User: The target is pathogenesis-related protein 5 from Fusarium.

Target sequence: MPVNTITFTLKNQCSSEVIWPAIQGSLEINGNTINDPIPAGLALNPFKSFTTAPFPVPWSGRIWARQHCKGDGTNCRVGDCGASSCWGKSTKAVTLFEVTAEPEKLWYNLSLVDGYTTGISVVPDKKGCKTLTCDVPPFLGGHDPSNTLCPATNLKLSNPEQPFKSLDQVDGCLSDCSLYGTDEYCCQNAWNDPNKCPASSAWFKEACPDAYSYPYDDTAVNTCELSDITIVFSCKKK

Starting binder: RFRSFSAMMRQAEKELEDSDDDDSAWVAARVPPDIYLLMNKDGRMLLFSSKDDLISFVESDDFPGSSSRADSLLDKLRR

In silico complex, binder last:
């Protein structure tokens, strides 16, 4: 008998783009399978929302947006997981909401450790829970070029074989971990030590102070009592 | 200090790729707060609310991996 549950409300605040939200996380609690709370291939038109049915706690997982997909949420240029449902699957570098929900406690953060694609704002229902923001920052094709924070080396282009000419070609900004893949940038193996692994991808922390910019950037972690959560996606302006 | 969920997943995936035991490979990862995830190459992810609960599961008949994988996991968890 579940005593505590959680819901997520997923909202597309992009004014001109469809998104396909995705969720991945723990598949079992006490031997019982947890089904994907998002319908396979769910598409959210601009300004539309979807609220999951309550599902049991404890649960740990990640939420992101897929972009530029076929209508069934497959073959996405951004955030693809190889299927209509991302349940039990993974993706490449995207902006992530990450959460562990326990019966009386919520642990949550935004993460750019892999990269940035859509903006995400996190709005818990409970008063004591901090709203986290990493909206569409100007580093991905903002109207003011002086606010472009993503290094040219880290730009993720929709077609990397074509010369970069305009921000319309930009799908995201890679972290140094994703771009270079070294144990030091990714805080792996010998660098898996919070006192040894240096900060990286500093432009992410400048743009989104609420978000992890590198693996041990744990000032990004927030806790509060268990709460339903609204996740708001935003897109770069064209 | 809390390592990000993404970094834990990346490290777990790397350990699974490096495993010599393709059919029975399982790795454990700790995520904030002290939740443990037990993962395999197929994307199966089991959640345990404590280290002790994970140890009990790995010792049980319900553990789906090989006994050599179980022994390896237990050695790491008991340090």
């Amino acid at each position: 008998m579940p005593v505590n549950t959680i819901t997520f409300t997923l909202k597309n605040q992009c004014s001109s783009e469809v998104i396909w939200p995705a969720i991945q996380g723990s598949l079992e609690i006490n031997g019982n399978t947890i089904n994907d709370p998002i319908p396979a291939g769910l598409a959210l038109n601009p300004f539309k929302s979807f609220t999951t049915a309550p599902f049991p706690v404890p649960w740990s997982g990640r939420i992101w947006a897929r972009q530029h997909c076929k209508g069934d949420g497959t073959n996405c240029r951004v955030g693809d997981c190889g299927a209509s449902s991302c349940w039990g699957k993974s993706t490449k570098a995207v902006t992530l909401f990450e959460v562990t929900a326990e019966p009386e406690k919520l642990w949550y953060n935004l993460s750019l450790v892999d990269g940035y694609t859509t903006g995400i704002s996190v709005v818990p229902d409970k008063k004591g829970c901090k709203t986290l923001t990493c909206d569409v920052p100007p580093f991905l094709g903002g109207h003011d070029p002086s606010n472009t924070l993503c290094p040219a080396t880290n730009l993720k282009l929709s077609n990397p074989e074509q010369p970069f000419k305009s921000l319309d070609q930009v799908d995201g900004c890679l972290s140094d971990c994703s771009l270079y893949g070294t144990d030091e940038y990714c805080c792996q193996n010998a660098w898996n030590d919070p006192n040894k692994c240096p900060a990286s991808s500093a432009w992410f922390k400048e743009a989104c102070p609420d978000a992890y910019s590198y693996p041990y950037d744990d000032t990004a972690v927030n806790t509060c009592e268990l709460s339903d959560i609204t996740i708001v996606f935003s897109c770069k302006k064209k | 200090r809390f390592r990000s969920f993404s970094a834990m997943m990346r490290q777990a995936e790397k350990e699974l790729e490096d495993s010599d035991d393709d059919d029975s490979a399982w790795v454990a990862a700790r995520v904030p707060p002290d939740i443990y995830l037990l993962m395999n190459k197929d994307g199966r992810m089991l959640l345990f609310s404590s280290k002790d609960d994970l140890i009990s599961f790995v010792e049980s008949d319900d553990f789906p991996g090989s006994s050599s994988r179980a022994d390896s996991l237990l050695d790491k968890l008991r340090r």

Expert: All the structures and effects that follow come from computer prediction rather than measurement.

User: With the starting binder as the template, do leucine in place of Phe5, glycine in place of Ser6 and alanine in place of Gly43 gain or lose affinity?

Expert: They lose predicted affinity, so the template stays. In the binder's first helix, Phe5 lies against the target's Ser60, Gly61, Arg62 and Glu98, while leucine keeps only Gly61 and Arg62. Gly6 gives up serine's side-chain hydrogen bond to target Glu98, and Ala43 gains contact with target Lys89. A less well filled interface may be the cost, but no mutation is tested alone.

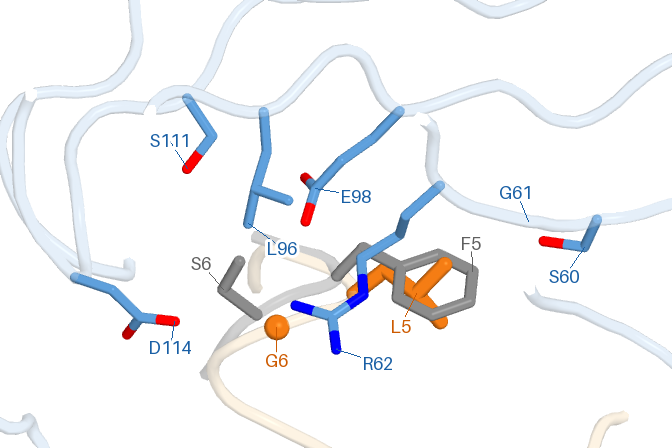
Leucine and glycine in place of Phe5 and Ser6 near Gly61, Arg62 and Glu98, with old side chains gray, new ones orange and target residues blue. Dashes in these pictures mark polar contacts in a single prediction; only those that persist from model to model count as bonds in the text.

User: What does methionine in place of Pro33 do to affinity?

Expert: It lowers it, the prediction says. Both residues rest on the target's Trp107, so the contacts don't explain the drop. Proline's rigidity may help shape this binder loop.

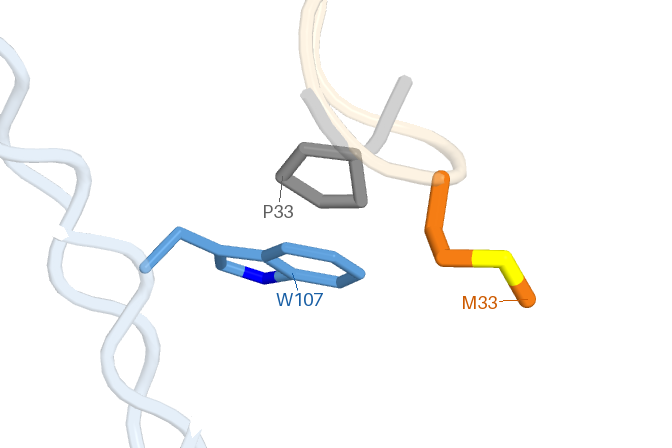
Methionine in place of Pro33 beside target Trp107, with the old binder laid onto the new pose.

User: Are tyrosine in place of Arg1, arginine in place of Phe2 and phenylalanine in place of Gly43 likely to make the binder stickier?

Expert: No, likely far less sticky, and no reliable bound arrangement emerges. In the template, Arg1 forms a salt bridge with target Asp218, and Phe2 leans on target Trp107. Tyrosine cannot supply that charge, though any of the three mutations could be responsible.

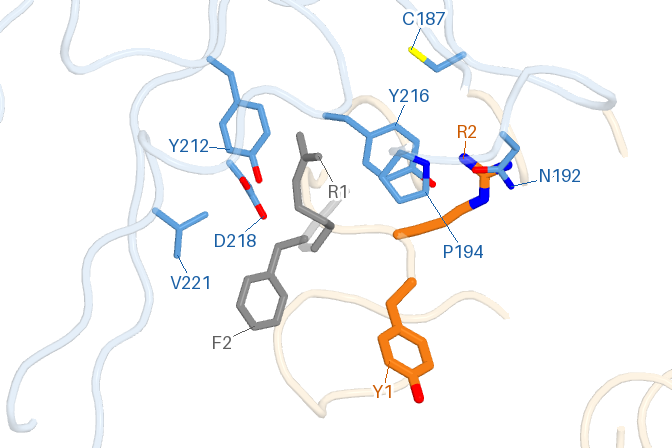
Tyrosine and arginine in place of Arg1 and Phe2, laid onto the earlier pose near target Tyr212, Tyr216 and Asp218.

User: Does a variant with serine in place of Pro32, serine in place of Asn40 and isoleucine in place of Leu46 outperform the template?

Expert: Yes, it is predicted to bind far better, and it becomes the template. Pro32 only grazes the target's Thr100, whereas serine sits against Thr100 and Trp107 and hydrogen-bonds to Glu102. Position 40 has no lasting target contact either way. Ile46 meets target Glu28 as leucine does, and neighboring Met45 gains a backbone hydrogen bond to that residue. Both sites could contribute, but the credit can't be divided.

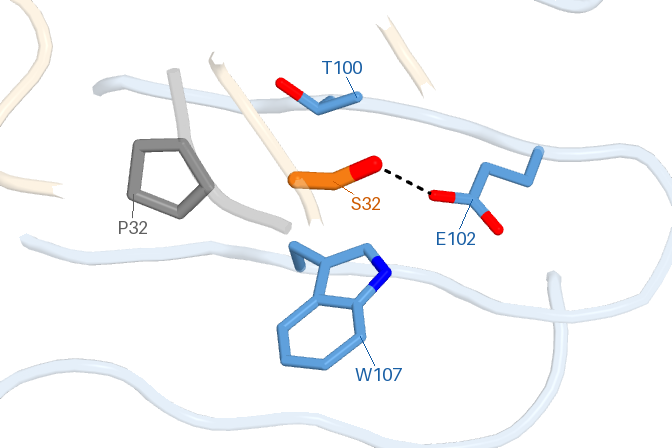
Serine in place of Pro32 near target Thr100, Glu102 and Trp107.

User: If the binder carries tyrosine in place of Ser6, leucine in place of Ala7 and tyrosine in place of Arg10, does binding get stronger?

Expert: No, it is expected to weaken sharply. The larger residues at 6 and 7 touch more of the target, around Pro215. But Tyr10 loses arginine's salt bridge to target Asp114 and hydrogen bond to Ser178, and the binder's Arg3 loses its hold on target Cys187, Asn192 and Tyr216. Together, the three may crowd this face of the helix.

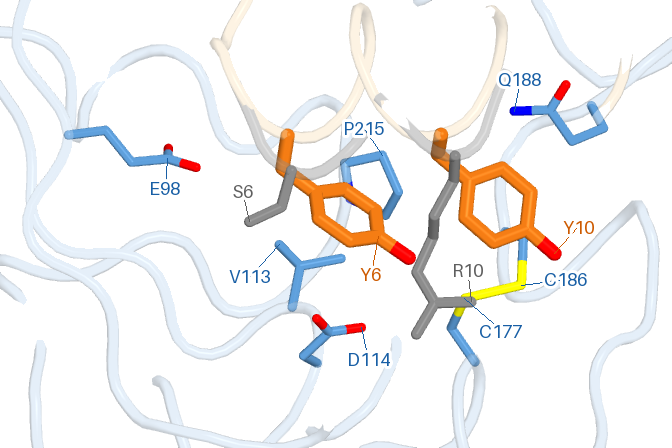
Tyrosines in place of Ser6 and Arg10 near target Glu98, Asp114, Cys177 and Pro215.

User: Is valine in place of Ile35 likely to strengthen binding?

Expert: Yes, likely, and it joins the template. Both side chains reach from the binder's second strand to the target's Thr100 and Glu102. Elsewhere, binder Phe2 gains a backbone hydrogen bond to target Tyr212, while binder Ser6 loses its side-chain bond to Glu98. The smaller residue may let the binder settle differently, but the local contacts give no clear reason.

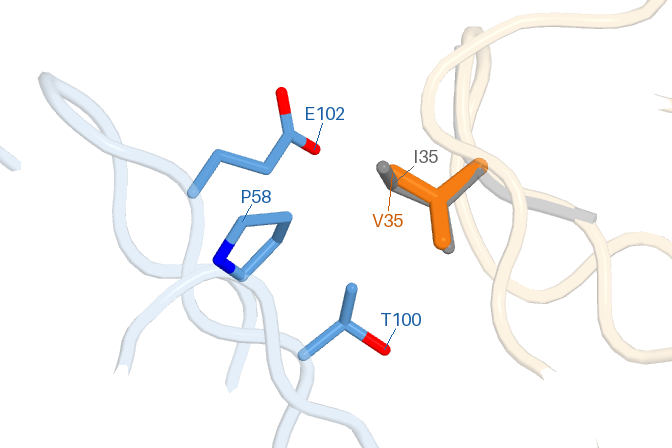
Valine in place of Ile35 near target Thr100 and Glu102.

User: Do glycine in place of Arg3, alanine in place of Gly43 and glutamate in place of Leu47 gain or lose affinity?

Expert: They lose a great deal in the prediction, which finds no dependable way to dock the variant. In the template, Arg3 lies on target Tyr216, and Leu47 nestles among target Ser26, Ile29, Pro58 and Trp59. A charge in that largely nonpolar patch is a plausible culprit, though the other mutations may share the blame.

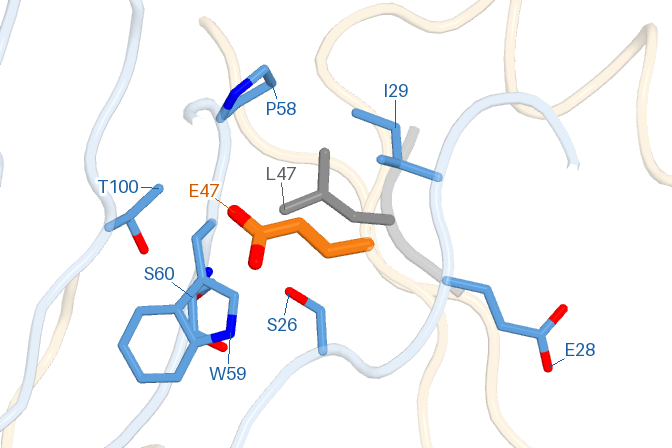
Glutamate in place of Leu47, laid onto the earlier pose near target Ile29, Pro58 and Trp59.

User: What does valine in place of Ile46 do to affinity?

Expert: It lowers the computed affinity. Valine still touches target Glu28 from the binder's third strand, so little changes locally. Farther away, binder Ser6 regains its bond to Glu98 and Phe2 loses its bond to Tyr212, perhaps reflecting a small shift of the whole binder.

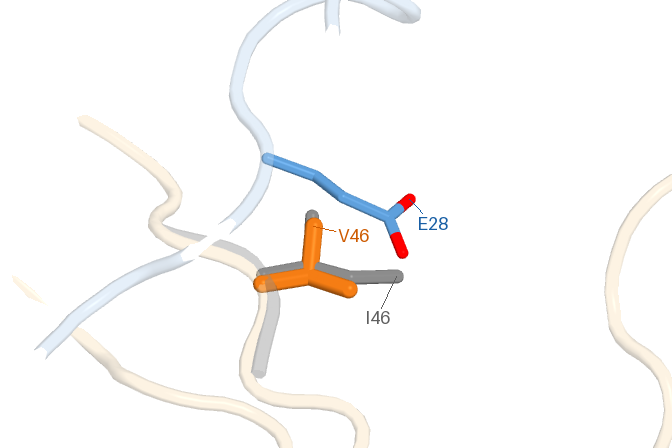
Valine in place of Ile46 beside target Glu28.

User: Is methionine in place of Arg3 likely to make the binder stickier?

Expert: Yes, likely stickier, and the template takes it on. In the binder's opening loop, Arg3 by now touches only target Tyr216, with no salt bridge. Methionine keeps that contact and adds Cys187, suggesting that a flexible, uncharged chain suits the spot. Binder Ser6 and Glu13 also gain hydrogen bonds, to target Glu98 and Ser90 respectively.

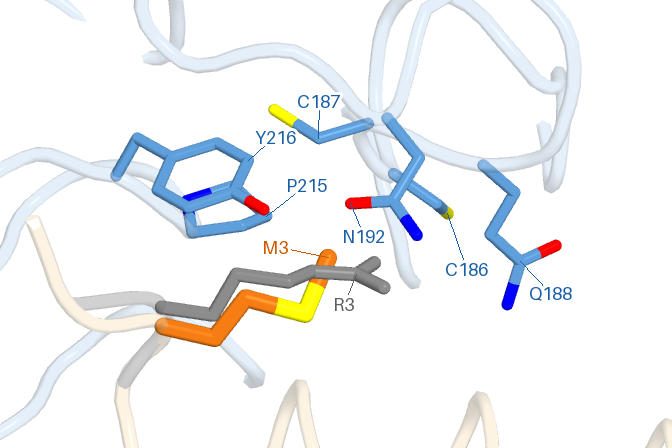
Methionine in place of Arg3 near target Cys187 and Tyr216.

User: Does a variant with asparagine in place of Arg1, leucine in place of Met3 and isoleucine in place of Ala7 outperform the template?

Expert: No, it is predicted to fall far short. Asn1 merely brushes target Pro194, losing the salt bridge to Asp218. Leu3 lets go of target Cys187, while Ile7 adds Val113. Backbone hydrogen bonds from binder Phe2 and Ser4 to target Tyr212, Asp218 and Pro215 also vanish. The opening loop seems to loosen, though no single mutation can be blamed.

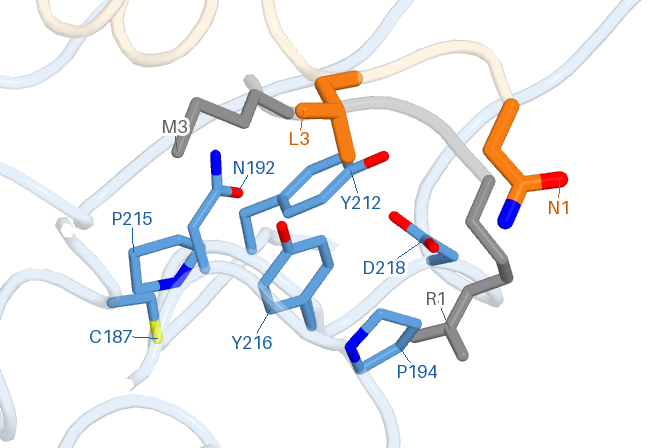
Asparagine and leucine in place of Arg1 and Met3 near target Cys187, Pro194, Tyr216 and Asp218.

User: If the binder carries only glutamate in place of Ala7, does binding get stronger?

Expert: No, modelled binding weakens greatly. Glutamate still meets target Pro215 but finds no charged partner, and binder Arg1 and Phe2 lose hydrogen bonds to target Tyr216 and Tyr212. Leucine and isoleucine here also appear in heavily losing variants, so I infer that there is little room beyond alanine.

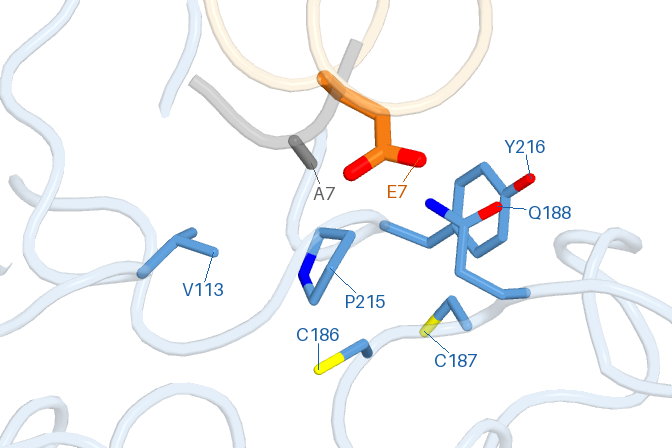
Glutamate in place of Ala7 near target Val113, Pro215 and Tyr216.

User: Is phenylalanine in place of Lys14 likely to strengthen binding?

Expert: No, it probably weakens it a lot. Lysine reaches from the helix to form a salt bridge with target Asp183. The ring instead lies against the polar Gln188 and Asn189, apparently a poor exchange. Binder Arg1 and Phe2 also lose hydrogen bonds, so the disturbance extends to the opening loop.

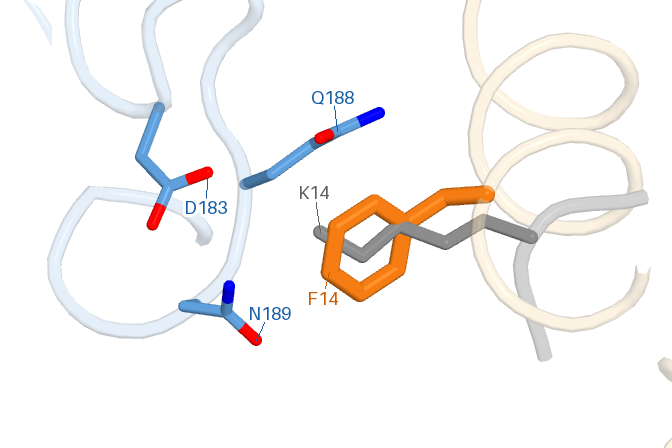
Phenylalanine in place of Lys14 near target Asp183, Gln188 and Asn189.

User: Does methionine in place of Arg10 gain or lose affinity?

Expert: It loses predicted affinity. Methionine keeps contact with target Cys177 but gives up Cys186, the salt bridge to Asp114 and the hydrogen bond to Ser178. The same swap helps at position 3, where arginine has no acidic partner. Here the charged tip seems to matter, which also fits the earlier tyrosine variant.

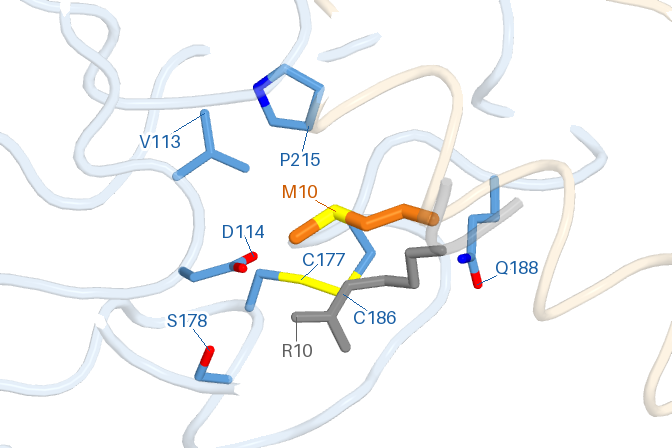
Methionine in place of Arg10 near target Asp114, Cys177 and Ser178.

User: What does asparagine in place of Ser49 do to affinity?

Expert: It leaves predicted affinity about unchanged, so serine stays. Ser49, in a binder loop, skims the target's Ile29 and Pro58. Asparagine sits more firmly on Pro58, but that peripheral contact seems to add little.

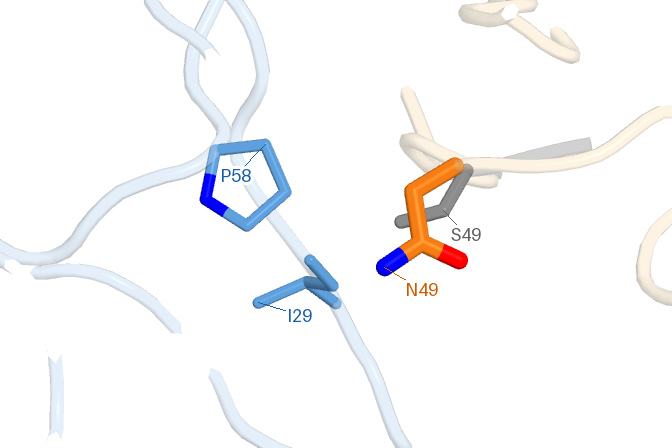
Asparagine in place of Ser49 near target Ile29 and Pro58.

User: Is lysine in place of Arg44 likely to make the binder stickier?

Expert: No, likely less sticky. Arg44, on the third strand, forms a salt bridge with target Glu28. Lysine rests on Leu27 instead, and binder Met45 loses its backbone bond to Glu28. A new salt bridge from binder Glu13 to target Lys92 apparently doesn't compensate. Arginine's reach and broad tip may matter as much as its charge.

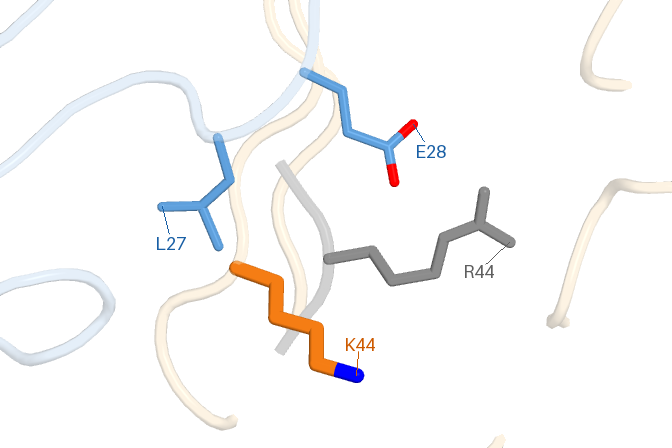
Lysine in place of Arg44 near target Leu27 and Glu28.

User: Which design comes out best overall?

Expert: The template from round nine, carrying Met3, Ser32, Val35, Ser40 and Ile46. It is predicted to bind far better than the starting binder, with a confidently modelled interface.

Final binder: RFMSFSAMMRQAEKELEDSDDDDSAWVAARVSPDVYLLMSKDGRMILFSSKDDLISFVESDDFPGSSSRADSLLDKLRR

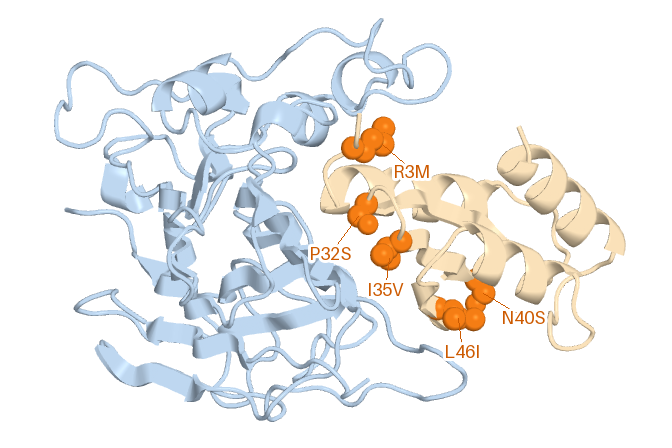
The whole final complex, with the target pale blue, the binder pale orange and side chains that differ from the start as orange spheres.

User: What does this target want from a binder?

Expert: The predictions favor positive side chains facing its acidic residues: binder Arg10 at Asp114, Lys14 at Asp183, Arg44 at Glu28 and, on less direct evidence, Arg1 at Asp218.

They favor methionine at binder position 3 against target Cys187 and Tyr216, little bulk at 7 against Pro215, and proline at 33 against Trp107. Valine is preferred to isoleucine at 35, and the reverse at 46. Binder Phe5, Ser32 and Leu47 also look well matched, though they change only alongside other mutations.

Backbone hydrogen bonds seem worth preserving too, from the binder's opening loop to the target stretch between Tyr212 and Asp218, and from its third strand to target Leu27 and Glu28. The predictions argue against trading salt bridges for nonpolar bulk, crowding the helix at position 7 and, more tentatively, putting a charge into the patch around target Pro58 and Trp59.